The target was helicase A859L from Clostridium, possibly a single domain of it.

Target sequence: MNNKNGTVYFILDTTANLVKIGFTRNLKKRFKQLETSNCNLKLIYIIDNCNMDSEWSLHNYFSLDRVKGEWFKYDIPIKEWIKRDKIKKEYFKKAKNVI

Starting nanobody, numbered sequentially along the chain: QVQLVESGGGLVQAGDSLRLSCAASGRTSSRYIIGWFRQALGKEREFVAVIFVNNGNTYYTDSVKGRFTISRDNAKNTVYLQMNSLKPEDTAVYYCARYDLTEPIMSFTESEFDYWGQGTQVTVSS

The predicted pose of the binder on its target:
């Protein structure tokens, strides 16, 4: 998929302390599907305007923290990356609002 | 210094197979993505396939899925692109490219990769 009309999501399982990094074109539907089998999930981050390239890259960037499938340890590498990306995302929002 | 050298291009007929090679030299122990882009005459350079060399995970653009296979020989520090069932629309200069994963890539575009080979021409006649 070449178009960037999807969302990468980070969903925390608060009891397992694991984060799912996934891709969807419909986040509301996807999250409800996940909640059907696990009520301890929290959506902690999203990245809009993505495609499957983005998910593949993130999975491999964090591969040392992978536990199983799309689930990763919620630890310093992912936490710090989310912090850096939030700062970048907030800068972009401020720049867009000024223009 | 990372250097990438492509080989294996040529003129073939539609339906033929061709294997491209990308020999890498220089820094070899980093986590990195290496892959193939192609540029047809008058068009922008486009993503074809990538491999994460540490674990062998691969990713392909839709138009080559099932026909092209990217692989790596760690001992030779060489990445291959096996191109099967070639079509005239596969005609392009094929480039090997590398990104040393300092941050996650959010798209596979020319501007995201640091190191590039010289390119090798693949021409598929109908």
């Amino acid at each position: 998929m070449n178009n960037k009309n999807g969302t990468v999501y980070f969903i925390l399982d608060t009891t397992a302390n694991l984060v799912k990094i996934g891709f969807t074109r419909n986040l509301k539907k996807r999250f409800k599907q996940l909640e059907t089998s696990n009520c301890n999930l929290k959506l902690i981050y999203i990245i809009d305007n993505c495609n499957m390239d983005s998910e593949w890259s993130l999975h491999n960037y964090f591969s040392l923290d992978r536990v199983k499938g799309e689930w990763f340890k919620y630890d310093i590498p992912i936490k710090e990356w989310i912090k850096r990306d939030k700062i970048k995302k907030e800068y972009f929002k401020k720049a867009k609002n000024v223009i | 210094q990372v250097q990438l050298v492509e080989s294996g291009g040529g003129l073939v007929q539609a339906g033929d197979s061709l294997r491209l090679s990308c020999a890498a030299s220089g820094r070899t122990s980093s986590r990195y993505i290496i892959g193939w882009f192609r540029q047809a005459l008058g068009k922008e350079r486009e993503f074809v396939a990538v491999i994460f060399v540490n674990n062998g995970n691969t990713y392909y653009t839709d138009s080559v899925k099932g026909r092209f296979t990217i692989s790596r020989d760690n001992a030779k520090n060489t990445v291959y692109l096996q191109m099967n069932s070639l079509k005239p629309e596969d005609t392009a200069v094929y480039y090997c490219a590398r990104y040393d994963l300092t941050e996650p890539i959010m798209s596979f575009t020319e501007s995201e990769f640091d190191y590039w080979g010289q390119g090798t021409q693949v021409t598929v006649s109908s």

All structures and binding outcomes here were predicted by computer rather than measured.

The first variant was M106W, and its predicted binding was on par with that of the starting design. Met106, in the binder's CDR3, had packed against target Ile47 and Ser54, with a backbone hydrogen bond to Ser54. Tryptophan lost that bond and the Ile47 contact but reached target Leu58, apparently an even trade. The starting sequence remained the working design.

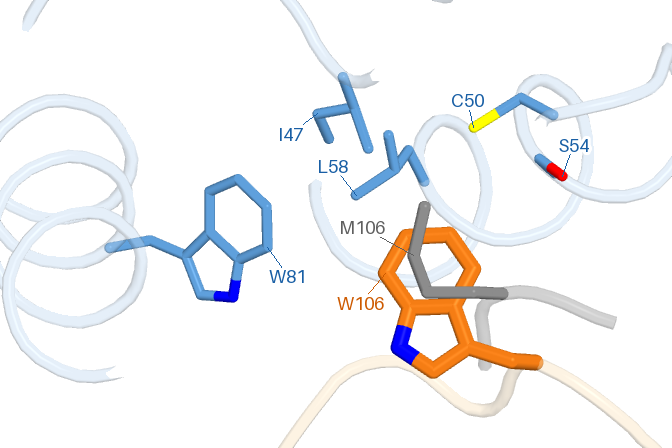
M106W, with the old side chain in gray, the new one in orange, and target Ile47, Cys50, Ser54, Leu58 and Trp81 in blue. Throughout, dashed lines are the polar contacts of just the one model drawn; some don't hold up in repeat predictions, and the text doesn't count them.

Predicted binding by the N57S variant surpassed that of the working design. In CDR2, Asn57 had rested against target Trp56 and hydrogen-bonded to target Asn60. Serine kept both interactions and added a hydrogen bond to Trp56, so its short hydroxyl side chain probably fitted better against this helix. N57S was carried forward.

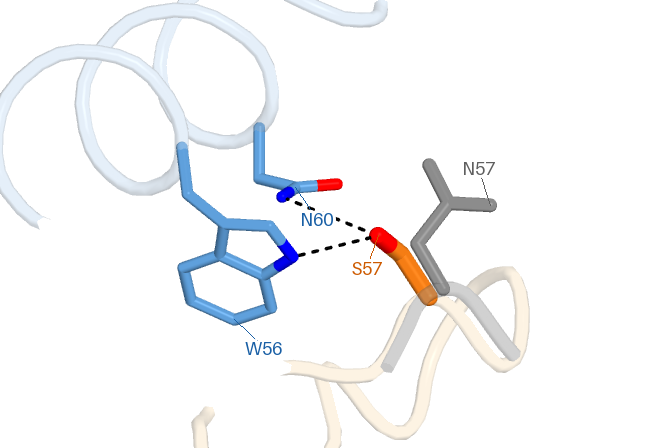
N57S beside target Trp56 and Asn60.

According to the structural model, N55D+E103V+I105P sharply decreased binding. No reliable complex emerged, leaving only the old contacts to reason from. Binder Asn55 had hydrogen-bonded to target Asn60, and the backbone of binder Ile105 to target Ser57. Binder Glu103 had made a hydrogen bond to target Trp81 and a salt bridge with Arg84. Valine's side chain can make neither, a plausible cost, though the three replacements could not be separated.

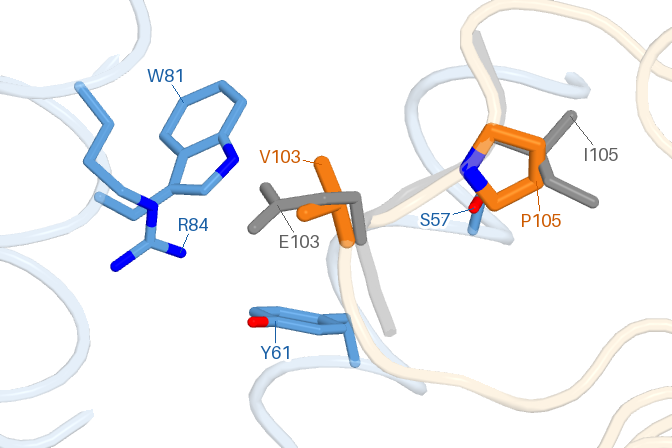
E103V and I105P laid onto the earlier design's pose, near target Ser57, Tyr61, Trp81 and Arg84.

Next came R31Y+P104L+M106S, whose predicted binding was far weaker than the working design's, with no trustworthy placement on the target. Arg31 in CDR1 had hydrogen-bonded to target Ser63 and the backbone of Asn60 and Tyr61. Binder Pro104 had nestled against target Leu58, Tyr61 and Trp81, and Met106 against Ile47 and Ser54. Losing arginine's hydrogen-bond donors, proline's rigidity or methionine's nonpolar bulk could each have contributed.

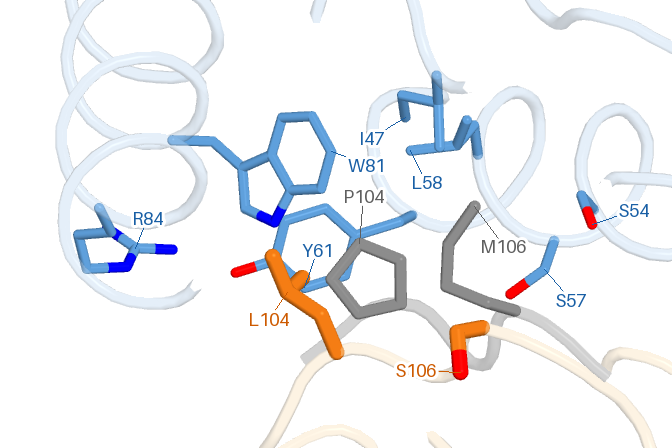
P104L and M106S laid onto the earlier design's pose, near target Ile47, Ser54, Ser57, Leu58, Tyr61, Trp81 and Arg84.

Computed binding by the T58A variant resembled that of the working design. This CDR2 residue hydrogen-bonded to target Trp56 through its backbone, and alanine did so too, suggesting that the threonine side chain mattered little. The working design was unchanged.

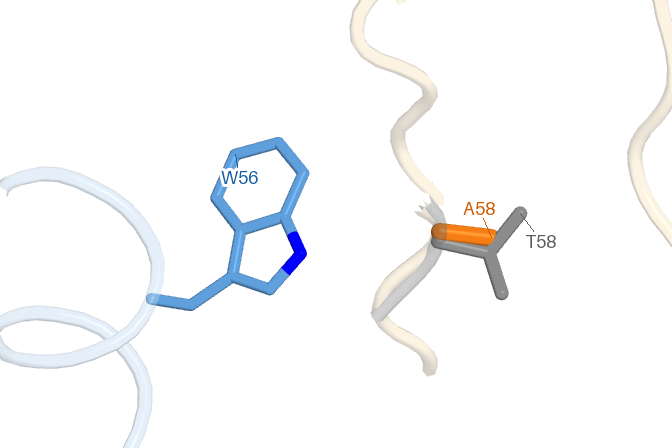
T58A beside target Trp56.

In the model, T58A+Y59W+I105P increased binding. Binder Ala58 again kept the backbone bond to target Trp56. Binder Trp59 covered target Met52, Asp53 and Trp56 as tyrosine had, with a broader ring but without its hydrogen bond to the Asp53 backbone. Binder Pro105 kept the backbone bond to target Ser57, added packing there, and may have stiffened CDR3.

Since T58A alone had been neutral, the gain probably involved Y59W, I105P or both. Evidently I105P could be accommodated, which shifted suspicion for the earlier N55D+E103V+I105P result toward its partners. T58A, Y59W and I105P all entered the working design.

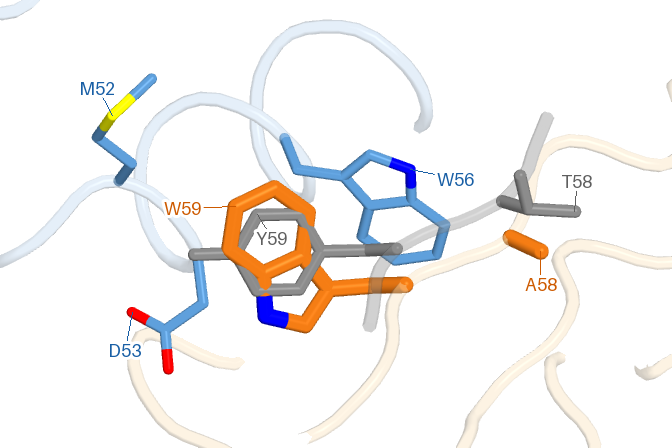
Y59W and T58A with target Met52, Asp53 and Trp56.

For the S57V variant, predicted binding was much weaker than the working design's, and no dependable complex formed. Binder Ser57 had packed against target Trp56 and hydrogen-bonded to both Trp56 and Asn60. Valine is branched and lacks a polar side-chain group. As asparagine and serine had both been accommodated, this site seemed to need a hydrogen-bonding partner.

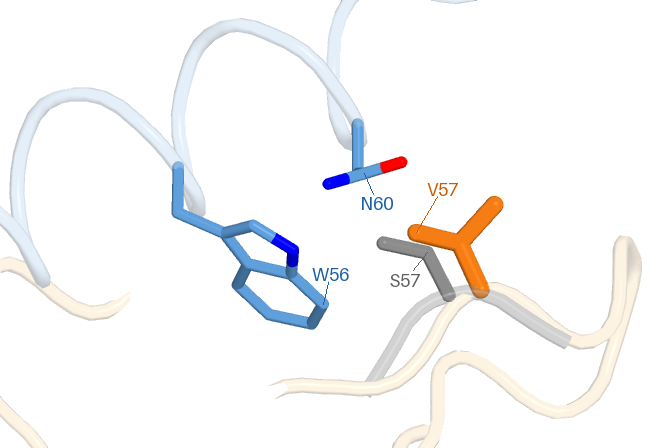
S57V beside target Trp56 and Asn60.

Predicted binding by the V50E variant trailed far behind that of the working design, and the model could not place it with confidence. Val50 in CDR2 had lain against target Trp56. Glutamate probably pushed a longer, charged group into a nonpolar contact, where shedding its water would be costly.

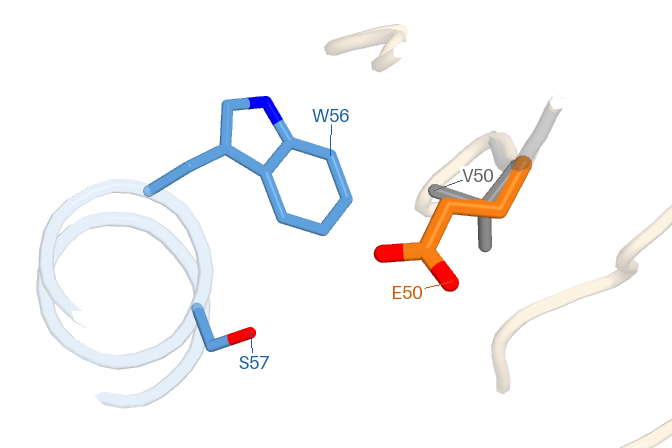
V50E laid onto the earlier design's pose, near target Trp56 and Ser57.

According to the model, I33L+E103D left binding essentially unaffected. Ile33 in CDR1 had made no consistent contact, whereas leucine reached target Trp56. In CDR3, the shorter Asp103 kept glutamate's salt bridge with target Arg84 but lost its hydrogen bond to Trp81. A gain may have offset a loss, or both may have been minor. The pair was not adopted.

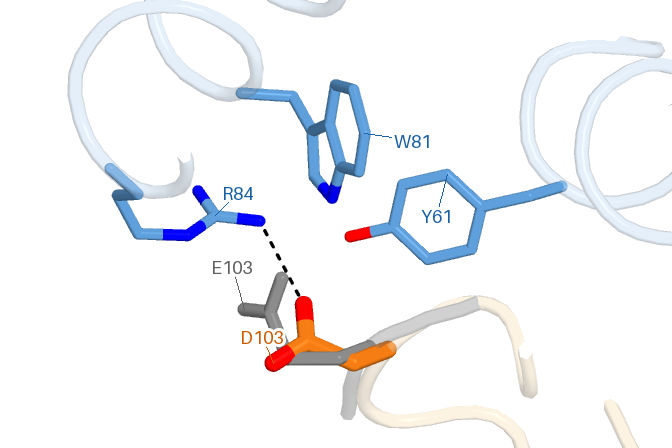
E103D near target Tyr61, Trp81 and Arg84.

The F52N variant followed, with predicted binding on par with the working design's. Phe52 in CDR2 had packed against target Trp56 and Asn60. Asparagine gave up the Trp56 contact but both touched and hydrogen-bonded to Asn60. Nearby, binder Trp59 gained a hydrogen bond to target Asp53, while binder Asn55 lost its bond to Asn60. The exchanges seemed to balance, and phenylalanine stayed.

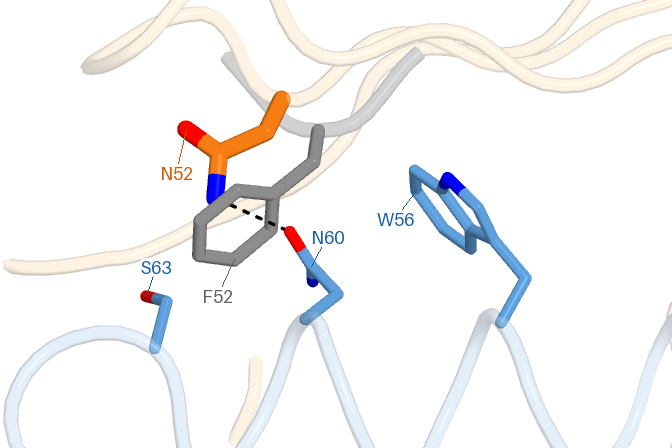
F52N near target Trp56, Asn60 and Ser63.

Computed binding by the L101N+P104A variant fell far short of the working design's, with no credible bound arrangement. Both CDR3 residues had packed against target Tyr61, and Pro104 also against Ser57, Leu58 and Trp81. Polar asparagine and small alanine would offer this largely hydrophobic patch less nonpolar surface, although their separate effects were unknown.

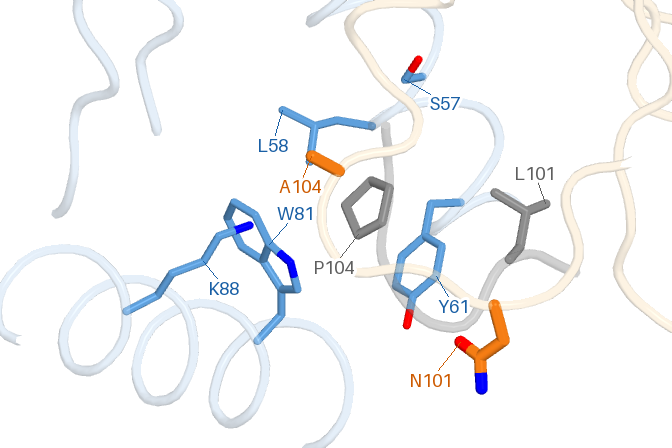
P104A and L101N laid onto the earlier design's pose, near target Ser57, Leu58, Tyr61, Trp81 and Lys88.

In the structural model, R31K+F52N+T102I decreased binding. Binder Arg31 had packed against target Tyr61 and hydrogen-bonded to the backbone of Asn60 and Tyr61, whereas lysine only grazed Tyr61 and Leu64. Binder Asn52 behaved as before, and Ile102 kept threonine's backbone bond to target Tyr61. With F52N neutral alone, the loss of arginine's branched hydrogen-bonding group was the likeliest cause, though T102I could not be excluded.

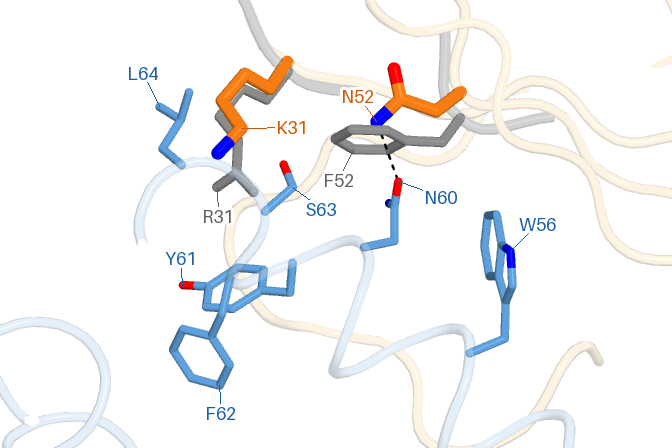
F52N and R31K near target Trp56, Asn60, Tyr61, Phe62, Ser63 and Leu64.

With W59L+P104F, predicted binding was far weaker than the working design's, and the complex was too uncertain to inspect. Leucine would cover less of target Met52, Asp53 and Trp56 than binder Trp59 had. Phenylalanine, though hydrophobic, might have crowded the site that binder Pro104 filled among target Leu58, Tyr61 and Trp81. Either replacement could have been responsible.

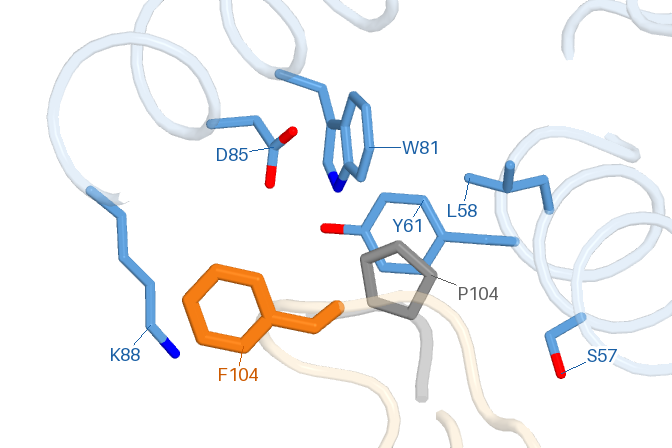
P104F near target Ser57, Leu58, Tyr61, Trp81, Asp85 and Lys88.

Predicted binding by the W59V+S107D variant lagged far behind the working design's, again without a reliable structure. Valine removed the broad ring that had lain over target Met52, Asp53 and Trp56. Ser107 in CDR3 had only brushed target Lys4 and Asp53, and aspartate there might attract the first but repel the second. Lost aromatic packing was a plausible explanation, but it was not isolated.

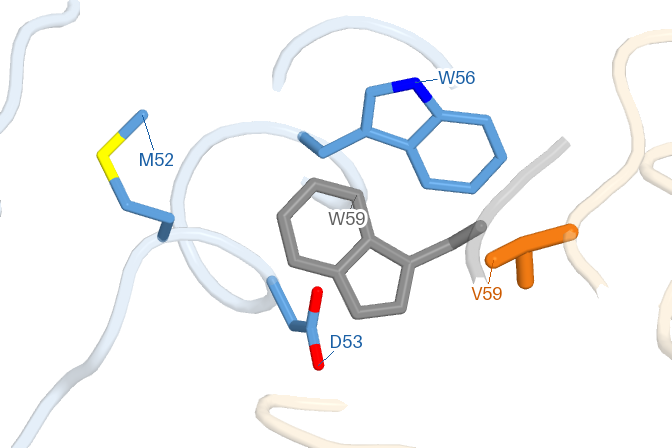
W59V near target Met52, Asp53 and Trp56.

According to the model, N55P left binding about the same. Asn55 in CDR2 had hydrogen-bonded to target Asn60, while proline leaned on target Ser63. Binder Phe52 gained packing against target Ser57 and Tyr61, and binder Ser57 and Ala58 lost their hydrogen bonds to Trp56. The loop seemed to resettle at no net benefit, so the working design stood.

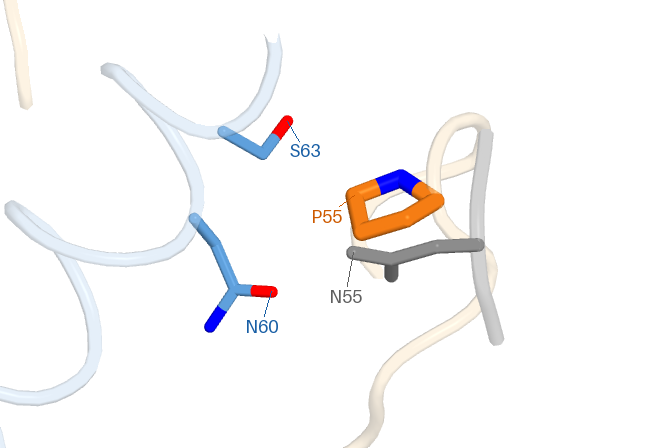
N55P beside target Asn60 and Ser63.

For the P104T variant, predicted binding was much weaker than the working design's, with no convincing complex. Here binder Pro104 was replaced alone, so the loss could be assigned to it. Its ring had packed against target Ser57, Leu58, Tyr61 and Trp81. Leucine, alanine and phenylalanine had also fared badly here, albeit alongside other replacements, which suggested that proline's compact shape and backbone restraint mattered more than hydrophobicity alone.

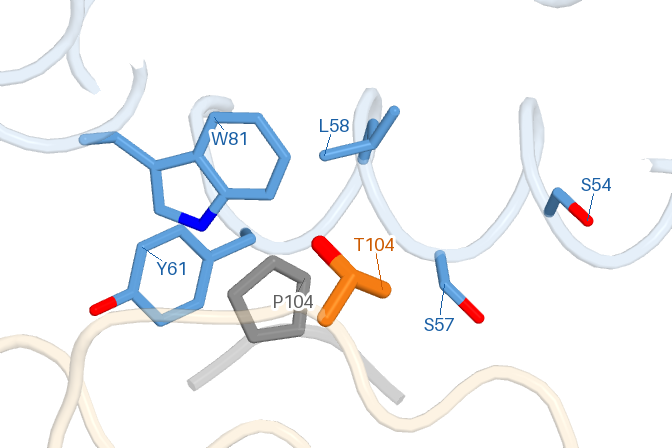
P104T near target Ser54, Ser57, Leu58, Tyr61 and Trp81.

Predicted binding by the I33L+F52N variant surpassed that of the working design. Binder Leu33 lightly touched target Trp56 and Asn60, where isoleucine had made no steady contact. Binder Asn52 again exchanged phenylalanine's packing on Trp56 for a hydrogen bond to Asn60, and binder Trp59 bonded to target Asp53. F52N alone had been neutral, as had I33L with E103D, so the benefit may have depended on the pairing. Leucine perhaps used room vacated by phenylalanine, but its faint contacts did not explain the gain. Both replacements were kept.

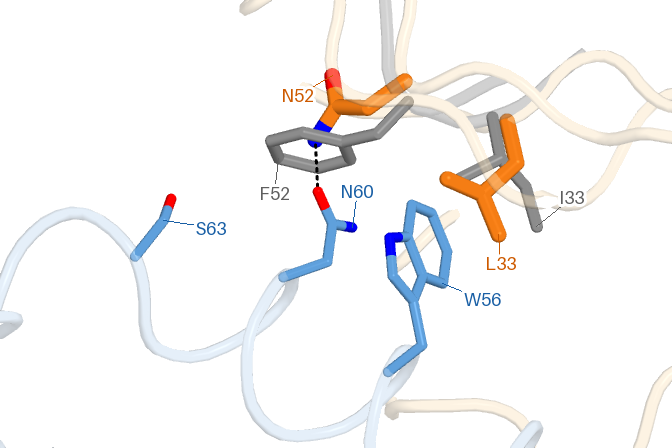
F52N and I33L near target Trp56, Asn60 and Ser63.

This variant was the best overall. It carried I33L+F52N+N57S+T58A+Y59W+I105P, had a confidently modelled interface, and was predicted to bind far better than the starting nanobody.

Final sequence: QVQLVESGGGLVQAGDSLRLSCAASGRTSSRYLIGWFRQALGKEREFVAVINVNNGSAWYTDSVKGRFTISRDNAKNTVYLQMNSLKPEDTAVYYCARYDLTEPPMSFTESEFDYWGQGTQVTVSS

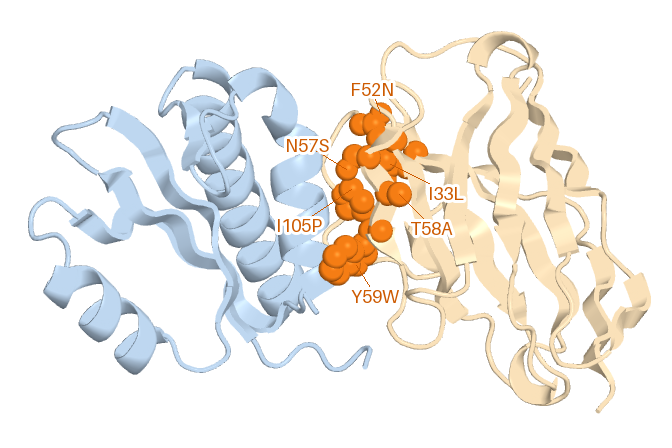
The whole final complex, with the target in pale blue, the binder in pale orange, and side chains that differ from the start as orange spheres.

The predictions favored a binder that gripped the target's helical stretch from Met52 to Ser63 with both CDR2 and CDR3. Around target Trp56, they favored nonpolar packing from binder Val50 and Phe108, a large aromatic at binder position 59, and a small hydrogen-bonding serine at 57. Beside target Asn60, they preferred binder Asn52 paired with Leu33. Binder Arg31 and the backbone of Thr102 supplied hydrogen bonds to target Tyr61.

In CDR3, the predictions favored Pro104 against target Leu58, Tyr61 and Trp81, and an acidic residue at 103 facing target Arg84. Pro105 against target Ser57 and the bulky, nonpolar Met106 against Ile47, Ser54 and Leu58 completed that surface. Binder positions 55 and 58 tolerated the single replacements tried, as did 106 with tryptophan.

The clearest things to avoid were a negative charge at binder position 50, a branched nonpolar side chain at 57, and the loss of proline at 104. Shrinking Trp59, replacing Arg31, making Leu101 polar and removing the acid at 103 also accompanied weaker predicted binding, but only in combination with other replacements, so those warnings were less certain.